The target is a response regulator receiver domain-containing protein from Rhodospirillales.

Target sequence: MTPDPSAPRIVVVDDDFLIQAYLTEIVGGLGCRVVDAAATAAEAVAAVERHRPDVVLMDVRLGGPPDGIAAAQEIKARAPEVAVIFITGSTEPETAARMAAVEPLAVLAKPILPEQLARILCREAPAQPRRVPPM

Starting minibinder: QEEEEDEATAERRRRLLRRVMRRVMRRIAELAQKHGAGGPEALRKEIEKAMARMRYFMAAEVRLFFSSPGLDEFLQELRQELEEMALQLQ

Predicted starting complex, target first:
Amino acid sequence: MTPDPSAPRIVVVDDDFLIQAYLTEIVGGLGCRVVDAAATAAEAVAAVERHRPDVVLMDVRLGGPPDGIAAAQEIKARAPEVAVIFITGSTEPETAARMAAVEPLAVLAKPILPEQLARILCREAPAQPRRVPPM
Amino acid sequence: QEEEEDEATAERRRRLLRRVMRRVMRRIAELAQKHGAGGPEALRKEIEKAMARMRYFMAAEVRLFFSSPGLDEFLQELRQELEEMALQLQ
């Protein structure tokens, strides 16, 4: 099977490289191209500058400041065409408001399942974020 | 018969997790080789860390994929595969 050159180009951002590997294998299995991975906000911004991906999978927590929301804000300021999908373990009201201000393509609550990403990245049907109740 | 689709899905997810852990182990081995760090003991410690993280990840992030007995059995099989990889890299 030849990779589709029009497949979405993805940057994966997570400070745990087990999770990076997991997300990479999921999106690669969907036919997408992971063009880079990053573990910090600074690396994520640099990877977006270098690769100009279609989508960034952005974990909210990156092990230290700045966090993934701050990285996504910087990315949108510099490359507004890049879509952001947030990955989060829980949603406090303050965190949810910060994510919403980025205008992400989706917000996915952990645990992340392959079919959730398929619905968003393959565009078979309109993707809807899983509901994470505001608290 | 409650979740019969779940066995085929579970097997696909097991294959995914095997690929994930092989990718992790290849990266660990590459870093050890490039920096001259490690020997058999250092690589075994990296396997132990990777297995502990996979167990936590499975329990916290993806346990919805597996019943509890199936998860422990899978993790044991995965550990054996990684230990065999580590021996071949020595």
């Amino acid at each position: 099977m030849t990779p589709d050159p029009s497949a979405p180009r993805i940057v994966v951002v997570d400070d745990d490289f087990l999770i990076q590997a997991y997300l990479t294998e999921i999106v690669g299995g969907l036919g997408c191209r992971v063009v880079d991975a990053a573990a910090t906000a600074a690396e994520a911004v640099a990877a977006v500058e270098r690769h100009r991906p279609d989508v960034v999978l952005m974990d909210v927590r990156l092990g230290g400041p700045p966090d993934g929301i701050a990285a996504a804000q910087e990315i949108k300021a510099r490359a507004p065409e890049v879509a952001v999908i947030f990955i989060t373990g829980s949603t406090e009201p303050e965190t949810a408001a910060r994510m919403a201000a980025v205008e992400p393509l989706a917000v996915l609550a952990k645990p992340i399942l392959p079919e959730q990403l398929a619905r968003i990245l393959c565009r078979e049907a309109p993707a809807q974020p899983r509901r994470v109740p505001p608290m | 018969q409650e979740e019969e689709e779940d066995e085929a899905t579970a097997e696909r997810r097991r294959r995914l997790l095997r690929r994930v852990m092989r990718r992790v182990m290849r990266r660990i081995a590459e870093l050890a080789q490039k920096h001259g760090a490690g020997g058999p003991e250092a690589l075994r410690k990296e396997i132990e860390k990777a297995m502990a993280r996979m167990r936590y990840f499975m329990a916290a992030e993806v346990r919805l994929f597996f019943s509890s007995p199936g998860l422990d059995e899978f993790l044991q099989e995965l550990r054996q595969e990684l230990e065999e990889m580590a021996l071949q890299l020595q």

All structures and binding outcomes here are computer predictions of the interface, with nothing measured experimentally.

Trial 1 makes the change Val20→Glu in the binder's first helix, where the valine rests against the target's Ala21, Tyr22 and Glu25. This is predicted to diminish binding sharply, and the starting design remains the current lead. The variant cannot be placed on the target with confidence. Glutamate is longer than valine and carries a charge, so it probably fits poorly in this largely nonpolar spot, where it would also face the like charge of Glu25.

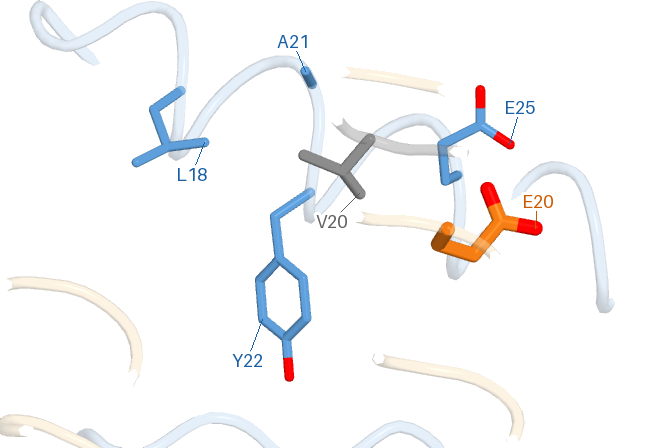
Val20→Glu is overlaid on the earlier pose near target Leu18, Ala21, Tyr22 and Glu25, with the old side chain gray, the new one orange and target residues blue. Here and below, any dashes link polar atoms that lie close in one sampled model; some don't hold up in repeat predictions, and the text doesn't count them.

Trial 2 tests Ile28→Arg, further along the same helix, at a residue with no consistent contact with the target. The modelled interface improves, and the variant becomes the current lead. The arginine has no consistent partner on the target either, so the contacts leave the gain unexplained.

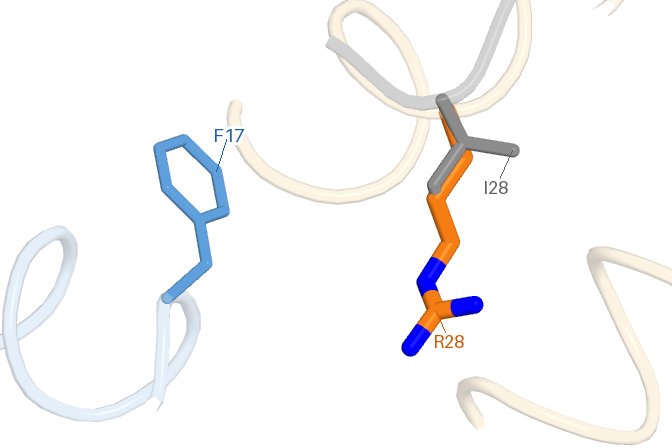
Ile28→Arg is shown with the target's Phe17.

Trial 3 introduces Val20→Tyr, replacing the valine that meets target Ala21, Tyr22 and Glu25. The change is predicted to be very harmful and is dropped. No reliable bound arrangement emerges. Tyrosine is uncharged, which suggests that bulk alone can spoil this site: a large ring may keep the binder's helix from settling against the target's.

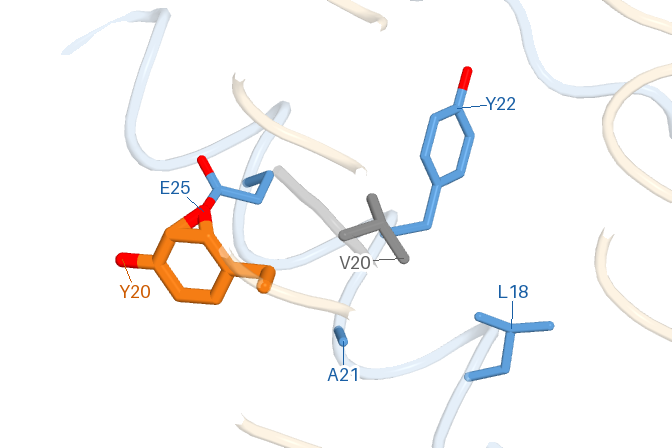
Val20→Tyr appears beside target Leu18, Ala21, Tyr22 and Glu25.

Trial 4 puts a positive charge into the same contact with Ala21, Tyr22 and Glu25, through Val20→Arg. The modelled interface deteriorates severely, so valine stays. The binder's position on the target becomes uncertain. Arginine could in principle pair with Glu25, but its long side chain probably lacks room, and burying a charged group carries a cost of its own.

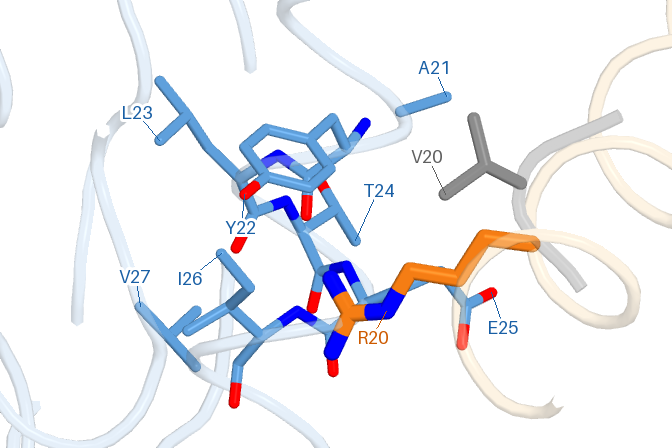
Val20→Arg is overlaid on the earlier pose, with the target's Ala21 through Val27.

Trial 5 moves one residue along the binder to Met21→Thr. The methionine only grazes the target's Leu18. Predicted binding is greatly diminished, and the change is discarded. The model finds no convincing placement, a larger effect than so faint a contact would explain. Methionine may help support the binder's own fold, and threonine, which is polar and branched close to the backbone, is generally less suited to a helix.

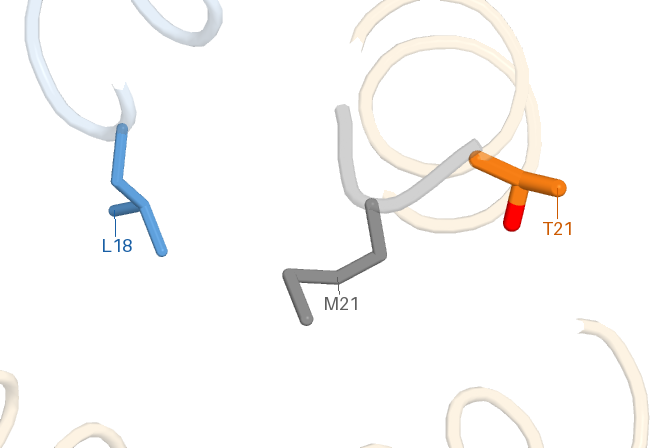
Met21→Thr is overlaid on the earlier pose next to target Leu18.

Trial 6 applies Val20→Glu to the current lead, which now carries Arg28. The valine still lies against target Ala21, Tyr22 and Glu25. The change is again predicted to be very harmful and is rejected. As in trial 1, there is no trustworthy model of the complex, so whatever Arg28 contributes does not appear to offset a longer, charged residue here.

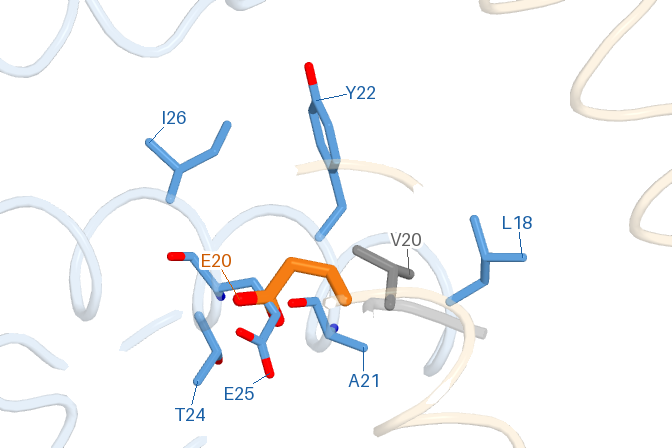
Val20→Glu is overlaid on the earlier pose among target Leu18, Ala21, Tyr22, Thr24, Glu25 and Ile26.

Trial 7 turns to the binder's second helix with Phe57→Leu. The phenylalanine sits on a hydrophobic patch formed by target Leu18, Ile19 and Tyr22. The modelled interface deteriorates, and phenylalanine is retained. Leucine keeps Leu18 and Tyr22 but loses Ile19, while elsewhere the binder's Arg13 gains a contact with target Pro114. The smaller side chain probably covers too little of the patch, and the added contact does not make up the difference.

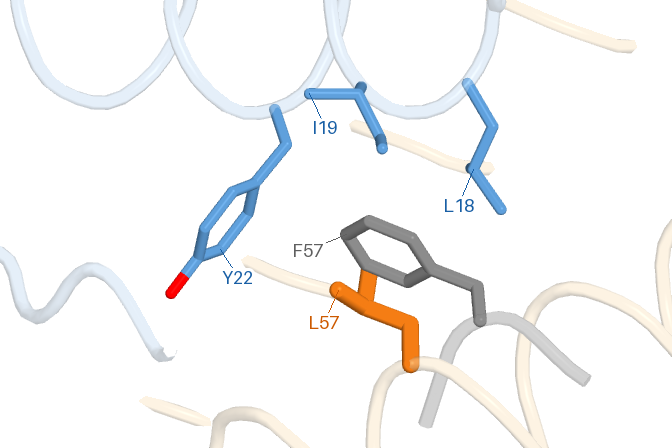
Val-free of other edits, Phe57→Leu is shown against target Leu18, Ile19 and Tyr22.

Trial 8 tries Leu17→Phe in the first helix, where the leucine leans on the target's Tyr22. A steep fall in binding is predicted, and the current lead keeps its leucine. The variant has no dependable docked position. Aromatic rings often pack well together, but the space on this side of Tyr22 may be too tight for a rigid ring.

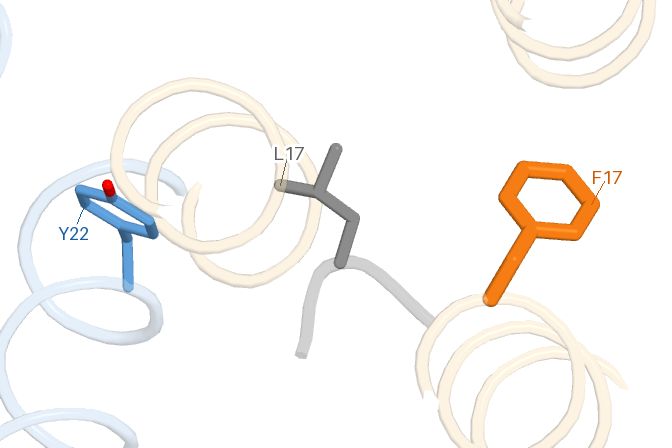
Leu17→Phe is overlaid on the earlier pose beside target Tyr22.

Trial 9 makes the change Val62→Phe in the second helix, where the valine also touches target Tyr22. This is predicted to boost binding, and Phe62 joins Arg28 in the current lead. The phenylalanine has the same partner, Tyr22, and plausibly offers it a broader nonpolar surface than valine does. Set beside trial 8, this suggests that the value of an aromatic ring depends on the room available at each position, even around a single target residue.

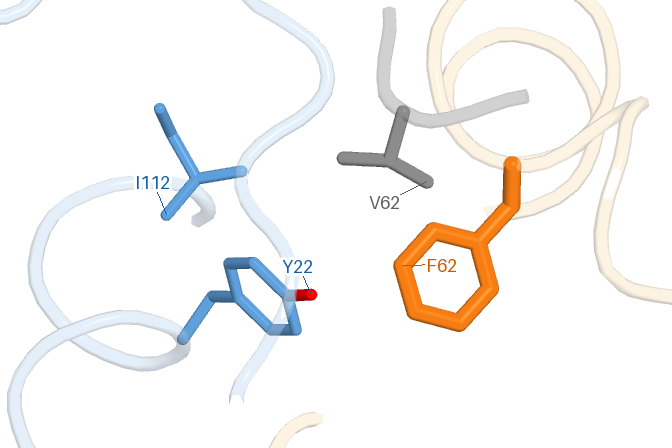
Val62→Phe is shown as an overlay of the two binders, with target Tyr22 and Ile112.

Trial 10 reverses a charge in the second helix with Glu61→Lys. In the current lead, the glutamate only brushes the target's Lys110 and Pro111. The modelled interface deteriorates greatly, so the change is not kept. The lysine does settle against Pro111, but it brings a positive charge into the neighborhood of Lys110. Repulsion is a likely cause, since charges can interact even when side chains hardly meet.

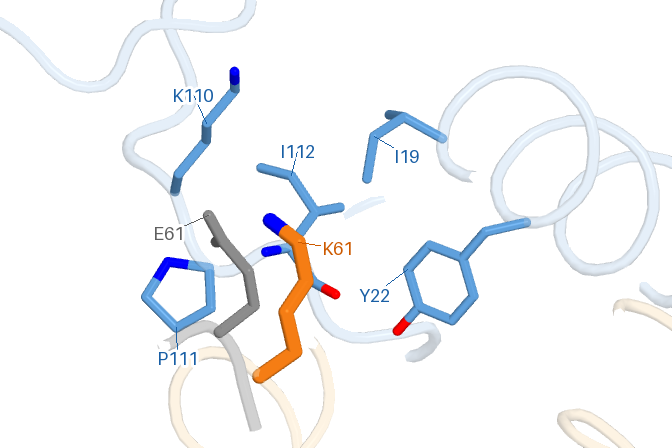
Glu61→Lys appears with target Ile19, Tyr22, Lys110, Pro111 and Ile112.

Trial 11 tests Arg19→Asp in the first helix. The arginine lies along the target's Glu25 and forms a salt bridge with it. The change is predicted to diminish binding drastically and is set aside. The model can no longer seat the binder with any certainty. Aspartate cannot form that salt bridge, and it probably turns an attraction to Glu25 into a repulsion.

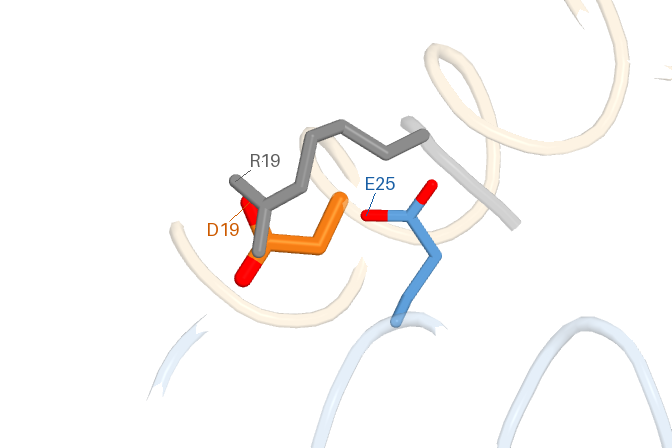
Arg19→Asp is shown opposite target Glu25.

Trial 12 introduces Arg27→Val, at a binder residue that rests on the target's Phe17. This is predicted to be highly harmful, and arginine stays. No credible binding arrangement is found. Arginine's long chain and flat, charged tip can both lie against an aromatic ring. Valine is hydrophobic, but it is probably too short to reach Phe17 in the same way.

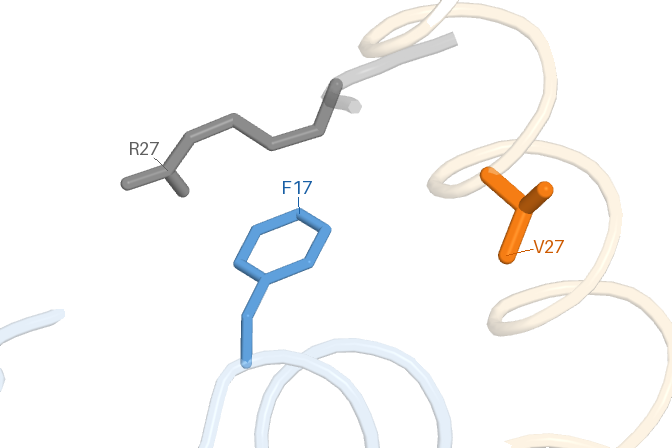
Arg27→Val is overlaid on the earlier pose near target Phe17.

Trial 13 makes the change Val20→Met, placing a flexible, nonpolar residue where valine contacts target Ala21, Tyr22 and Glu25. The modelled interface deteriorates markedly, leaving the current lead as it is. Methionine holds on to Ala21 and Tyr22 but loses Glu25, and the binder shifts on the target. Binder Glu61 now meets Tyr22, while Arg13 loses its salt bridge to target Glu115 and Leu16 parts from target Ile26. Every replacement tried at position 20 is larger than valine, so limited space is the simplest shared explanation.

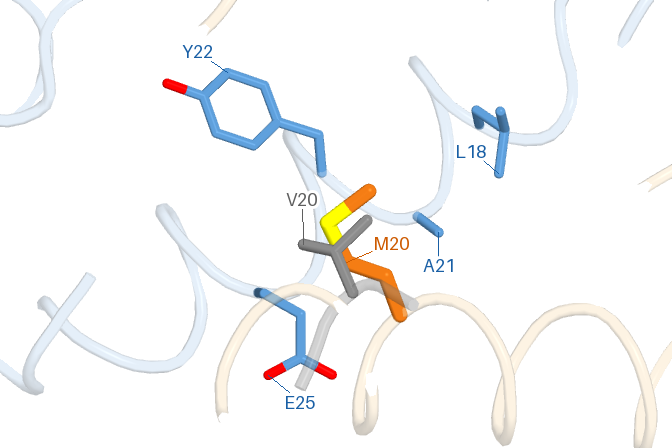
Val20→Met is shown among target Leu18, Ala21, Tyr22 and Glu25.

Trial 14 tries Arg19→Glu, replacing the arginine that lies against target Glu25 and pairs with its charge. Binding is predicted to diminish greatly, and the change is dropped. As with aspartate, the complex cannot be modelled with confidence. The extra length of glutamate brings no rescue, which points to charge as the likely problem with both acids.

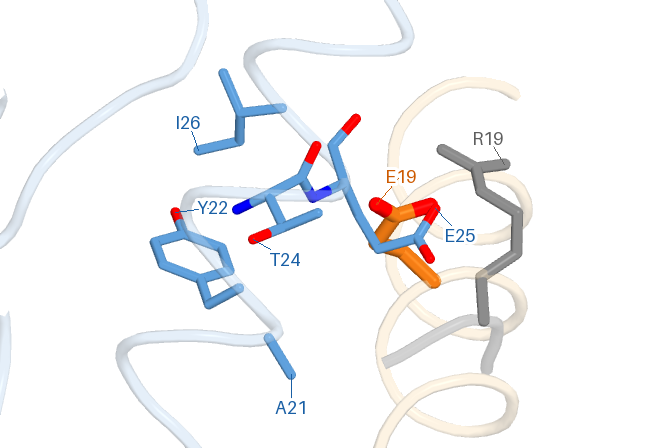
Arg19→Glu is overlaid on the earlier pose with target Ala21, Tyr22, Thr24, Glu25 and Ile26.

Trial 15 tests Arg13→Tyr, earlier in the first helix, where the arginine forms a salt bridge with the target's Glu115. The change is predicted to be helpful and is carried into the current lead. Tyrosine gives up the salt bridge and packs against target Leu113 and Pro114 instead. A salt bridge exposed to water often contributes little, so covering these nonpolar side chains with a ring is plausibly the better use of the position.

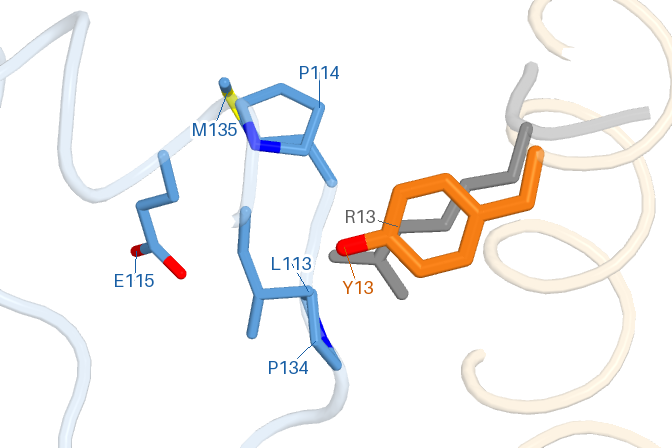
Arg13→Tyr appears with target Leu113, Pro114, Glu115, Pro134 and Met135.

Trial 16 makes the change Ala42→Gly in the second helix, at a residue with no lasting contact with the target. It is predicted to be harmless but brings no clear gain, so the current lead keeps alanine. Glycine makes no lasting contact either, and the site is probably too far from the interface for the loss of a methyl group to matter.

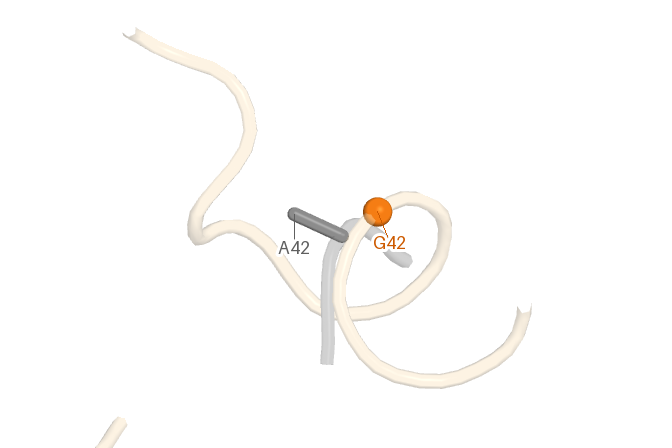
Ala42→Gly is shown with no target residue near enough to draw.

The best design overall carries Arg13→Tyr/Ile28→Arg/Val62→Phe. Its modelled interface is greatly improved over the start and is predicted with confidence.

Final minibinder: QEEEEDEATAERYRRLLRRVMRRVMRRRAELAQKHGAGGPEALRKEIEKAMARMRYFMAAEFRLFFSSPGLDEFLQELRQELEEMALQLQ

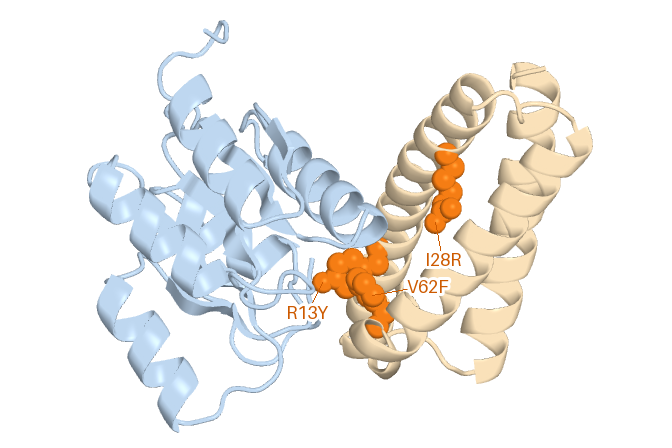
The final complex is shown with the target pale blue, the binder pale orange and the side chains that differ from the start as orange spheres.

The predictions favor a binder that fits closely around the target helix running from Phe17 to Ile26, with Tyr22 at the center of the contact. Binder Leu16, Leu17, Val20, Phe57 and Phe62 all meet that tyrosine, and each size of side chain has its place. Position 20 favors compact valine, and position 17 prefers leucine to phenylalanine. Positions 57 and 62 favor aromatic rings, with Phe57 also spanning target Leu18 and Ile19. Tyr13 extends the packing to target Leu113 and Pro114. Binder Val24, on Phe17 and Leu18, and Phe65, on Leu113, add nonpolar contacts, though neither was varied.

Around this core, the predictions favor Arg19 facing target Glu25, the long arginine at 27 against target Phe17, and glutamate over lysine at 61, near target Lys110. Binder Arg23 and Arg53, also untested, form salt bridges with target Glu25 and Asp16 respectively. Met21 and Arg28 are worth keeping, although their contacts do not explain why.

The changes to avoid, by these predictions, are larger residues at 20, a ring at 17, smaller side chains at 21, 27 or 57, an acid at 19 and a positive charge at 61.